Replacements in a minibinder against UPF0102 protein AQUSIP_16680

The starting design was a 69-residue minibinder with one helix and three strands, set against UPF0102 protein AQUSIP_16680 from Gammaproteobacteria. All structures and binding changes here were computed predictions, not measurements.

Target: MIMQDISRKKLGQLKELEAKRFLQGNGLALIEQNYRCYHGEIDLIMRDRDDIVFVEVRSRRRLDYGRAAETVNKNKQTKLARTAMHFLQKRDWLYKVNSRFDIIAMQKVDGEWQLEWIKNAFFSGI

Starting design: DDFERLLASAQAASARLRELLRRKRKPSSNKQQRIILTLHDDGTFTVTFERETDDDDGRSYVYKKFRVP

This is the structural model for those sequences.
């Protein structure tokens, strides 16, 4: 049991590292990782040209129908948006830079591994 | 490990994916885009590209398979 818990934590950290490396290989630059404030946490904060990109890293065993299964629920969206605003405010970037929310999902579907990058995964109004 | 193979494939594909996206990227879009890398048993991978459109359906593109180094 203890070994299984350690493995799950290490697996989560490895997936965040691999998502970071994948995005960097695609030209995004890391600004900060595991940003936390009172409102919540954001896995990766990256720059893509003029955009600030807030990234949620997820892993799933299977791909559900359509895009609805990949949507972050409303409560999570609210926490991510508030955390992103806190980050932007702290940097004096709020309302001064373009930003978006992306998802990196890594899953095994029908025996084959997939990496899925969903750009503009949801709208936050910021 | 199969996950390590996915990582290696994704890293090898990154430069080619970046070049492909650079050529096809539209300026300033708020629409959702989805890029899917699938690692196949033969050591190749497929890139599928979907984009949200105003009209109706997203599009999927399947690009050339790439061999894992």

The binder's first strand ran along a target strand, with binder Gln33, Ile35, Leu37 and Leu39 making backbone hydrogen bonds to target Lys119, Trp117, Leu115 and Trp113, respectively. Beside it, the binder's helix lay against target Trp113 and the helical stretch from target Lys15 to Asn26. Every replacement below was made in the binder, and target residues are marked as such.

1. Asp2→Ser + Phe3→Leu + Leu39→Val + Arg67→Glu. Asp2 had formed a salt bridge with target Lys108, and Phe3 had rested against target Lys15, Met106 and Trp113. The mutant was predicted to come out about level with the starting design, which was retained. The salt bridge and position 3's contact with target Met106 disappeared, while binder Arg18 and Ile35 gained contacts that may have compensated.

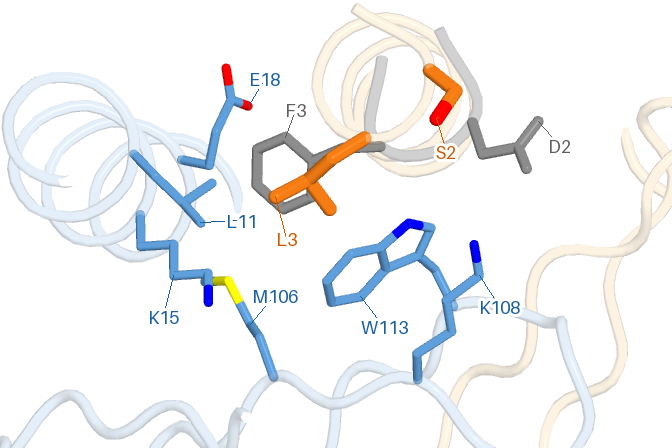
Phe3→Leu and Asp2→Ser near target Lys15, Lys108 and Trp113, with old side chains gray, new ones orange and target residues blue. Dashes in these pictures mark polar contacts in a single prediction; the discussion ignores those that don't recur across predictions.

2. Asp2→Ser + Leu7→Val + Gln32→Leu + Ile35→Thr. Gln32 had hydrogen-bonded to the backbone of target Ala121, and Ile35 had leaned on target Trp117. These replacements reduced predicted affinity. Leucine could not supply glutamine's side-chain bond, and the smaller, polar Thr35 kept its strand pairing but lost the tryptophan packing. Either loss could have contributed.

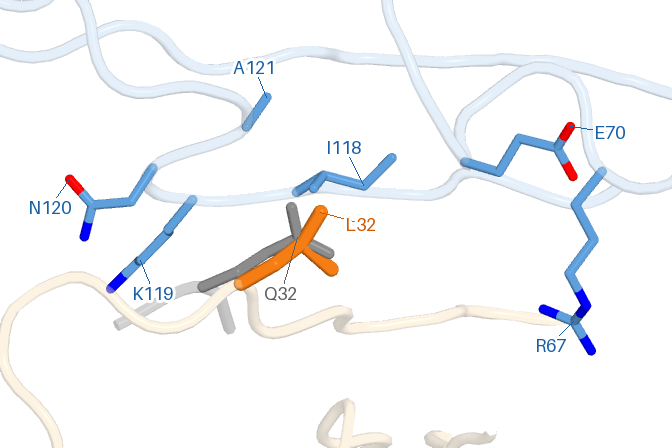
Gln32→Leu beside target Ile118, Asn120 and Ala121.

3. Arg25→His + Lys31→Leu + Leu39→Ala + Asp41→Ile. Lys31 and Leu39 had made backbone hydrogen bonds to target Asn120 and Trp113, and Asp41 had grazed target Glu112. The modelled mutant was far less able to bind. It could not be placed reliably on the target, so no contacts were available to explain the drop.

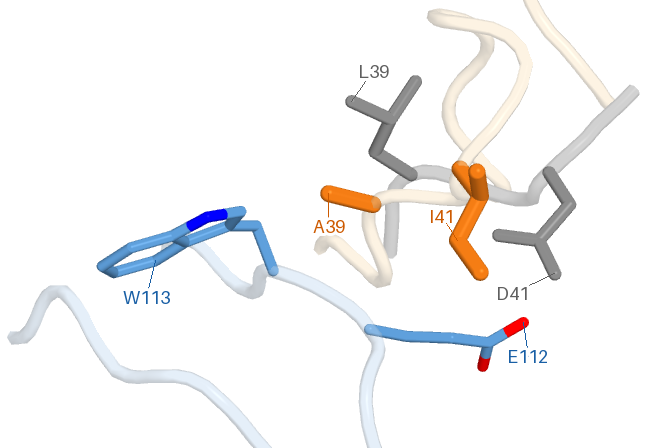
Leu39→Ala and Asp41→Ile near target Glu112 and Trp113, with the mutant overlaid on the earlier design's pose.

4. Leu7→Glu + Leu17→Asn + Arg25→Glu + Gln33→Val. The two helix leucines had touched target Glu18 and Phe22, and Gln33 had paired with target Lys119. This combination impaired computed binding. Val33 preserved the pairing, but Glu7 and Asn17 both lost hold of the target. Probably an acid was unwelcome beside target Glu18, and a small amide covered the aromatic ring poorly.

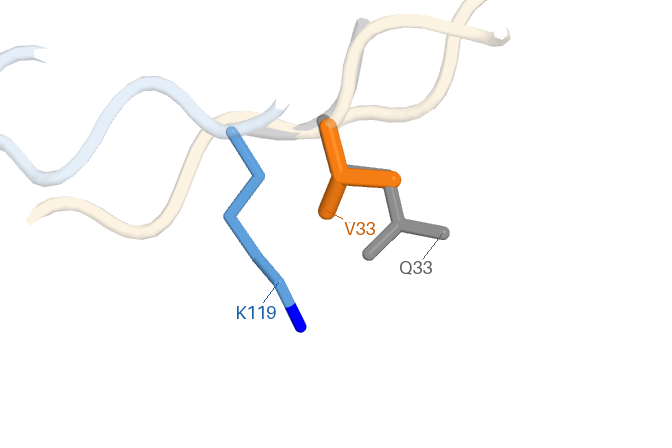
Gln33→Val beside target Lys119.

5. Gln32→Trp + Leu39→Pro + Asp41→Glu + Glu50→Lys. Gln32 and Leu39 had hydrogen-bonded to target Ala121 and Trp113, and Glu50 had formed a salt bridge with target Arg67. Predicted binding was much lower, and the binder's position became uncertain. Proline lacks the backbone NH used in strand pairing, tryptophan is much bulkier than glutamine, and Lys50 reversed a paired charge. Each was a plausible cause, but none was isolated.

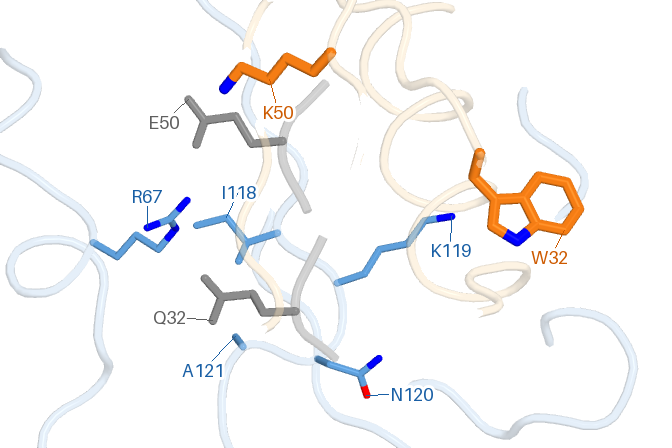
Gln32→Trp and Glu50→Lys near target Arg67, Ile118 and Ala121, superimposed on the earlier design's pose.

6. Leu6→Tyr + Arg25→Lys + Leu37→Phe + Glu50→Arg. Leu6 had lain along target Trp113 to Leu115, Leu37 against target Phe22 and Leu115, and Glu50 beside target Arg67. In the prediction, the mutant performed worse than the starting design. Both new rings made contact, and Tyr6 added a hydrogen bond to the backbone of target Leu115. Losing the salt bridge at position 50, along with binder Leu17's contact with target Phe22, may have outweighed that gain.

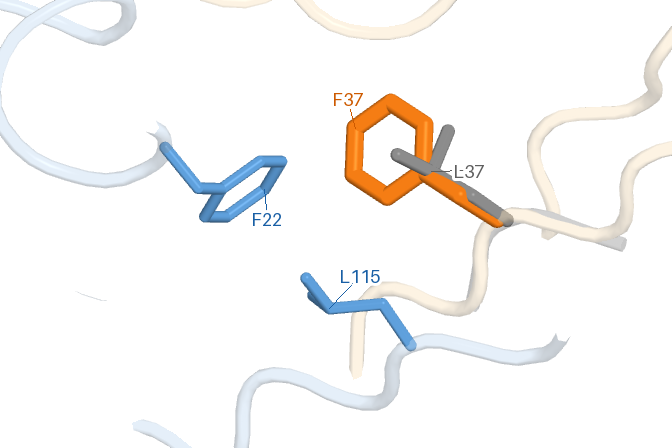
Leu37→Phe beside target Phe22 and Leu115.

7. Leu6→Met + Leu7→Val + Gln33→Arg + Arg34→His. On the first strand, Arg34 had made salt bridges with target Glu70 and Glu116 while sitting near target Arg67. If tested, this mutant would be expected to finish roughly even with the starting design. His34 gave up the bridges but hydrogen-bonded to target Glu116. One like-charge pairing vanished and another appeared, between binder Arg33 and target Lys119, so the effects may have cancelled.

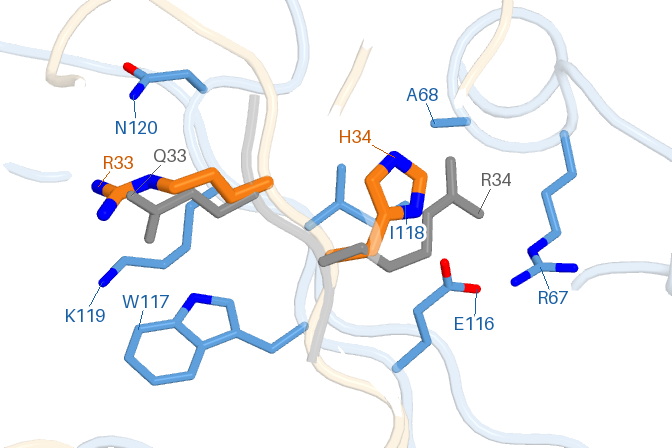
Arg34→His and Gln33→Arg near target Arg67, Glu116 and Lys119.

8. Asp2→Phe + Lys31→Tyr + Ile35→Glu + Glu50→Val. Asp2 and Glu50 had paired with the charges of target Lys108 and Arg67, and Ile35 had covered target Trp117. The replacements sharply reduced predicted affinity and left no dependable bound arrangement. Removing both bridging acids while putting a charge at a hydrophobic strand position was a possible explanation.

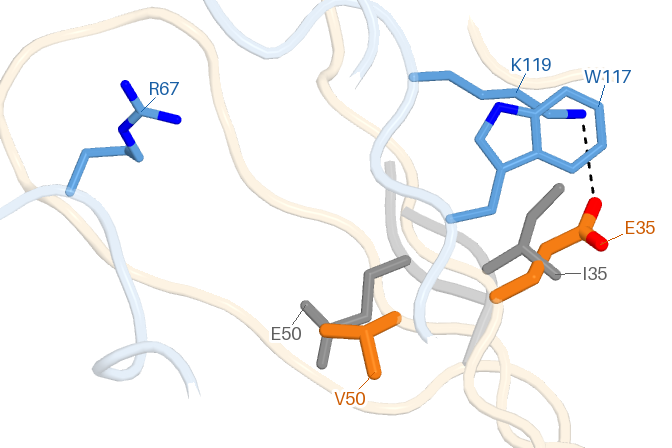
Ile35→Glu and Glu50→Val with target Arg67, Trp117 and Lys119.

9. Leu7→Phe + Ile35→Phe. Leu7 had met target Glu18 from the helix, and Ile35 had met target Trp117 from the strand. The pair was predicted to leave the binder about as able to bind as before. Both rings kept those contacts, and Phe35 also reached target Lys119, but binder Glu50 lost its salt bridge. The extra bulk seemed tolerated, and the starting design remained the best design so far.

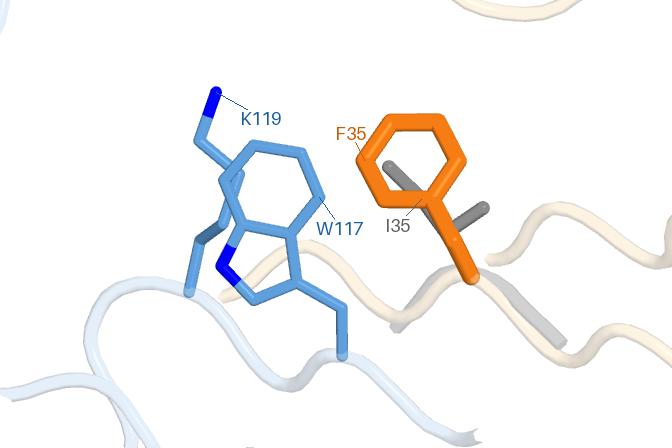
Ile35→Phe beside target Trp117 and Lys119.

10. Gln33→Val + Ile35→Leu + Ile36→Asn + Asp41→Gln. Gln33 and Ile35 had paired with the target strand, and Ile36 had spanned target Gln114 and Glu116. This set weakened modelled binding. The backbone pairing survived, but Asn36 no longer reached target Gln114, and binder Thr38 lost its hydrogen bond to the same residue. That loosening was a likely contributor.

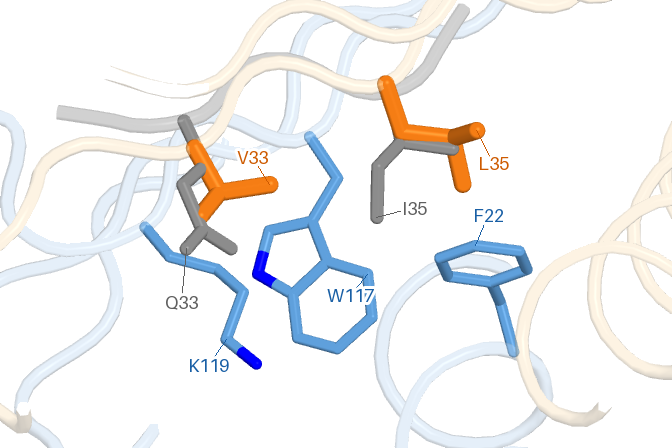
Ile35→Leu and Gln33→Val near target Phe22, Trp117 and Lys119.

11. Phe3→Leu + Leu7→Phe + Lys31→Glu + Glu52→Arg. Phe3 had touched target Lys15, Met106 and Trp113, whereas Leu7 had touched only target Glu18. Predicted binding was higher, and this became the best design so far. Leu3 kept the old contacts, Phe7 extended to target Met106 and Leu115, and Glu31 retained the backbone bond to target Asn120. Moving the ring one helical turn may have filled the hydrophobic patch better. However, each helix replacement had appeared in a neutral mutant, and the charge reversals could also have mattered.

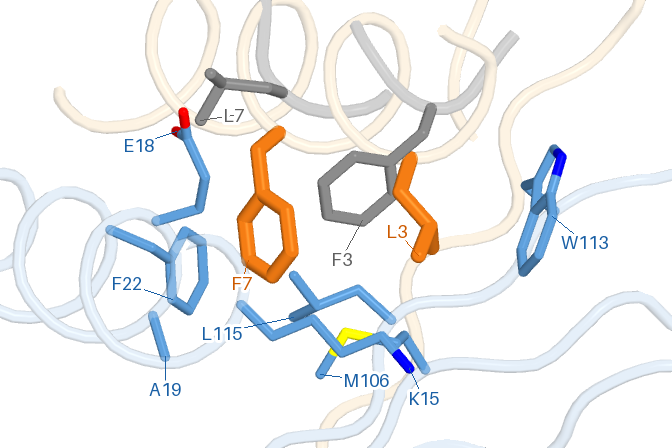
Phe3→Leu and Leu7→Phe among target Lys15, Glu18, Met106, Trp113 and Leu115.

12. Arg5→Gly + Leu6→Ala + Arg22→Ala + Lys65→Arg. Of these, only Leu6 had consistently touched the target, at its Trp113, Gln114 and Leu115. The mutant was computed to perform better than mutant 11, and all four replacements were carried forward. Ala6 touched just target Trp113, but binder Asp2 gained a hydrogen bond to that residue and binder Ser14 reached target Phe22. The smaller side chain may have let the helix settle differently, although its effect was not separated from the others.

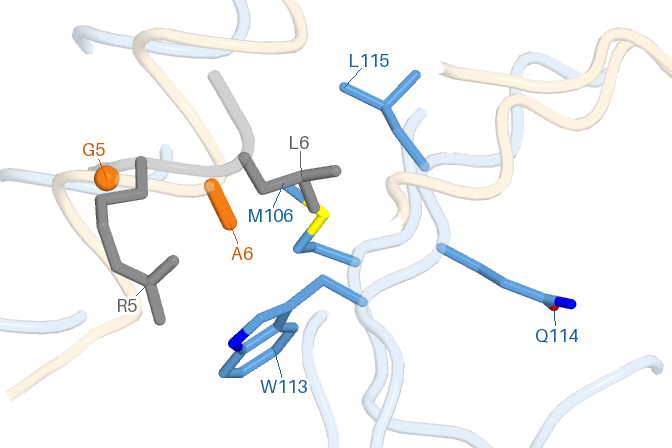
Leu6→Ala and Arg5→Gly with target Trp113, Gln114 and Leu115.

13. Asp2→Ser + Ser14→Asn + Leu39→Val + Arg51→Ala. Asp2 had engaged target Lys108 and Trp113, and Ser14 had sat against target Phe22 and Gly25. The mutant was expected to come out behind mutant 12. Asn14 gained a hydrogen bond to target Asn26, but binder positions 11, 14 and 37 all lost interactions with target Phe22, and Ser2 only brushed target Trp113. Poorer coverage of these two aromatic residues probably cost more than the new bond returned.

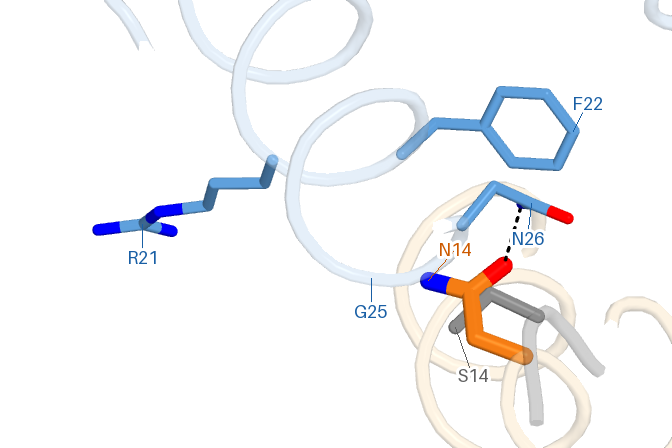
Ser14→Asn near target Phe22, Gly25 and Asn26.

14. Asp2→Phe + Phe7→Trp + Leu37→Trp + His40→Asn. Phe7 had lain against target Lys15, Glu18 and Met106, Leu37 had touched target Phe22, and His40 had hydrogen-bonded to target Glu112. The replacements greatly reduced computed affinity, and no trustworthy complex emerged. Two tryptophans may have overfilled the interface, though polar partners at positions 2 and 40 changed as well.

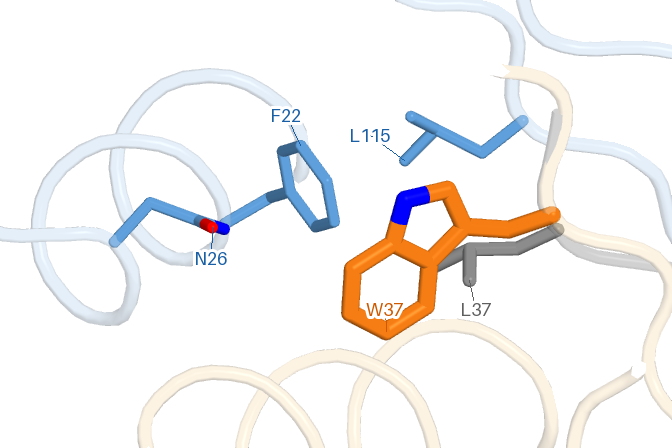
Leu37→Trp with target Phe22, Asn26 and Leu115.

15. Leu3→Phe + Ala10→Met. Leu3 had contacted target Lys15, Met106 and Trp113, while Ala10 had only skimmed target Phe22 and Leu115. The modelled binder was about as able to bind as mutant 12, which stayed in place. Phe3 spread to target Leu11, Leu14 and Glu18, and Met10 reached target Trp113 to Leu115. The contacts did not explain why this broader packing brought no gain.

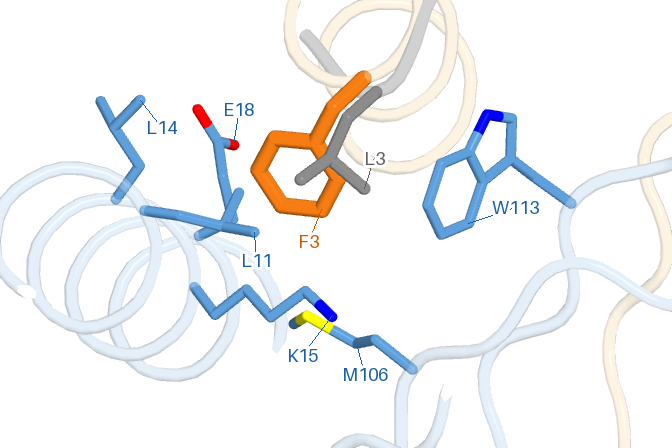
Leu3→Phe among target Leu11, Leu14, Lys15, Met106 and Trp113.

16. Ala6→Ser + Phe7→Met. Ala6 had faced target Trp113, and Phe7 had faced target Lys15, Glu18 and Met106. The pair impaired predicted binding. Met7 exchanged target Lys15 for Leu115, binder Asp2 let go of target Trp113, and binder Ser14 left target Phe22. A hydroxyl beside the tryptophan, or a flexible chain in place of the ring, may have unsettled the helix.

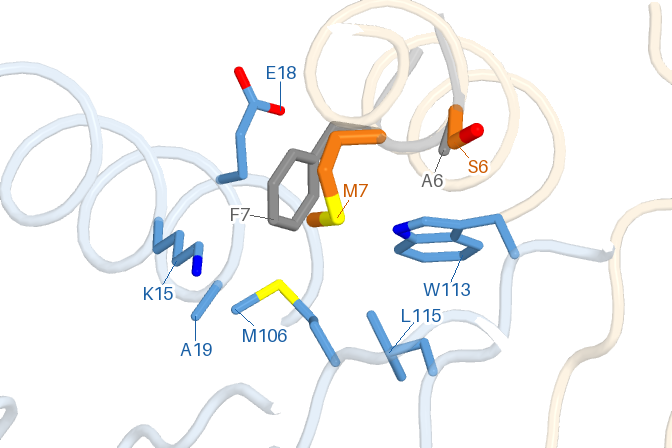
Phe7→Met and Ala6→Ser near target Glu18, Met106, Trp113 and Leu115.

17. Ser14→Asn + Leu39→Val + Val47→Leu + Val62→Thr. Ser14 had adjoined target Phe22 and Gly25, and Leu39 had paired with target Trp113; neither original valine had a lasting target partner. Computed binding was lower than for mutant 12. As in mutant 13, Asn14 bonded to target Asn26 while binder Gln11 and Leu37 lost their interactions with target Phe22. The repeat pointed toward the shared replacements at 14 and 39 without distinguishing them.

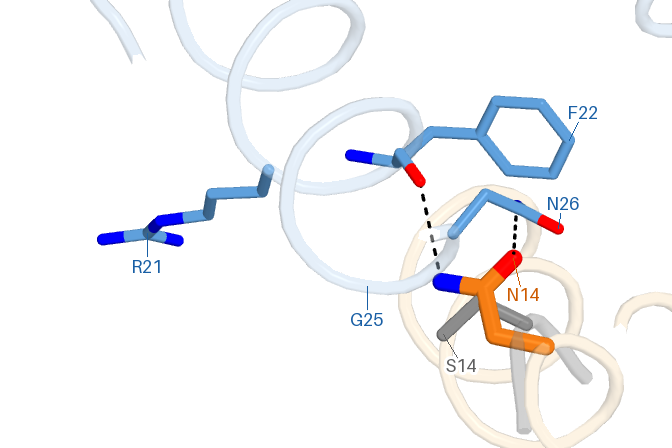
Ser14→Asn beside target Arg21, Phe22, Gly25 and Asn26.

18. Asp1→Met + Asp54→Ile. Both aspartates had sat in loops without regularly meeting the target. The mutant was predicted to outperform mutant 12 and became the best design so far. Met1 made a backbone hydrogen bond to target Trp113, Ile54 rested on target Phe123, and binder Ser29 gained a backbone bond to target Asn120. These additions at the edges of the site apparently outweighed binder Asp2's lost contacts with target Lys108 and Trp113.

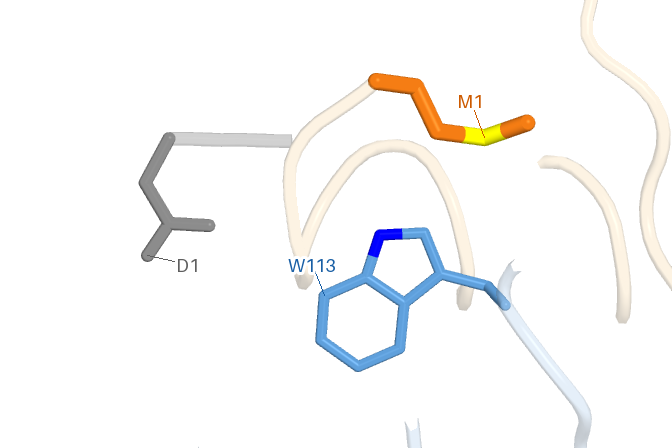
Asp1→Met beside target Trp113, with the old binder overlaid on the new pose.

19. Ala8→Ser + Leu39→Val. Ala8 had no persistent target contact, while Leu39 by now nestled against target Met106 and Trp113. If tested, this mutant would be expected to fall behind mutant 18. Val39 kept the backbone bond but lost both packing contacts, probably because it was too short. Leu39 had lacked that packing in the starting design, which could explain why valine was tolerated in mutant 1, though a cost from Ser8 was not excluded.

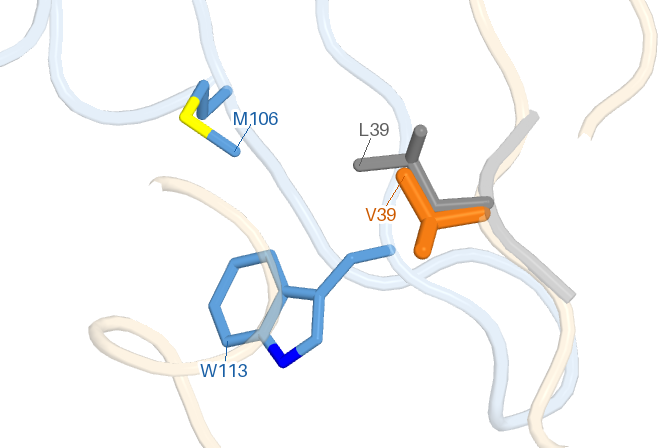
Leu39→Val beside target Met106 and Trp113.

The best design overall was mutant 18, which combined the replacements of mutants 11, 12 and 18. It was predicted to bind far better than the starting design, with a confidently modelled interface.

Final design: MDLEGAFASAQAASARLRELLARKRKPSSNEQQRIILTLHDDGTFTVTFERRTIDDDGRSYVYKRFRVP

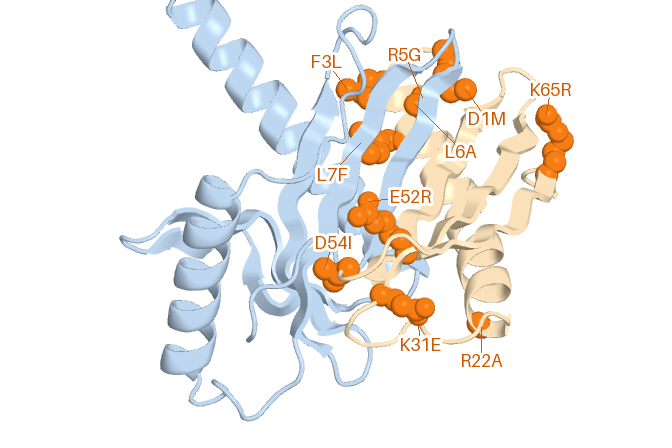
The final complex, with the target pale blue, the binder pale orange and side chains that differ from the start as orange spheres.

For this target, the predictions favored a binder strand paired through positions 33, 35, 37 and 39 with target Lys119 to Trp113. Its preferred side chains were hydrophobic at 35 against target Trp117, isoleucine at 36 beside target Gln114, and leucine at 37 and 39 against target Phe22, Met106 and Trp113. Binder Gln32, Arg34, Thr38 and His40 supplied polar links to target Ala121, Glu116, Gln114 and Glu112, respectively.

On the binder's helix, the predictions favored Leu3, a small Ala6 and an aromatic Phe7 around target Met106 and Trp113, with a compact Ser14 and a hydrophobic Leu17 over target Phe22. Met1 and Ile54 together extended the interface, the latter onto target Phe123. The predictions disfavored mutants that put polar or charged residues at binder positions 7, 17, 35 or 36, alanine or proline at 39, or tryptophans at both 7 and 37, and most of those with valine at 39. Because the replacements came in groups, these preferences were inferred from combinations, and an added hydrogen bond or broader packing did not reliably improve predicted binding.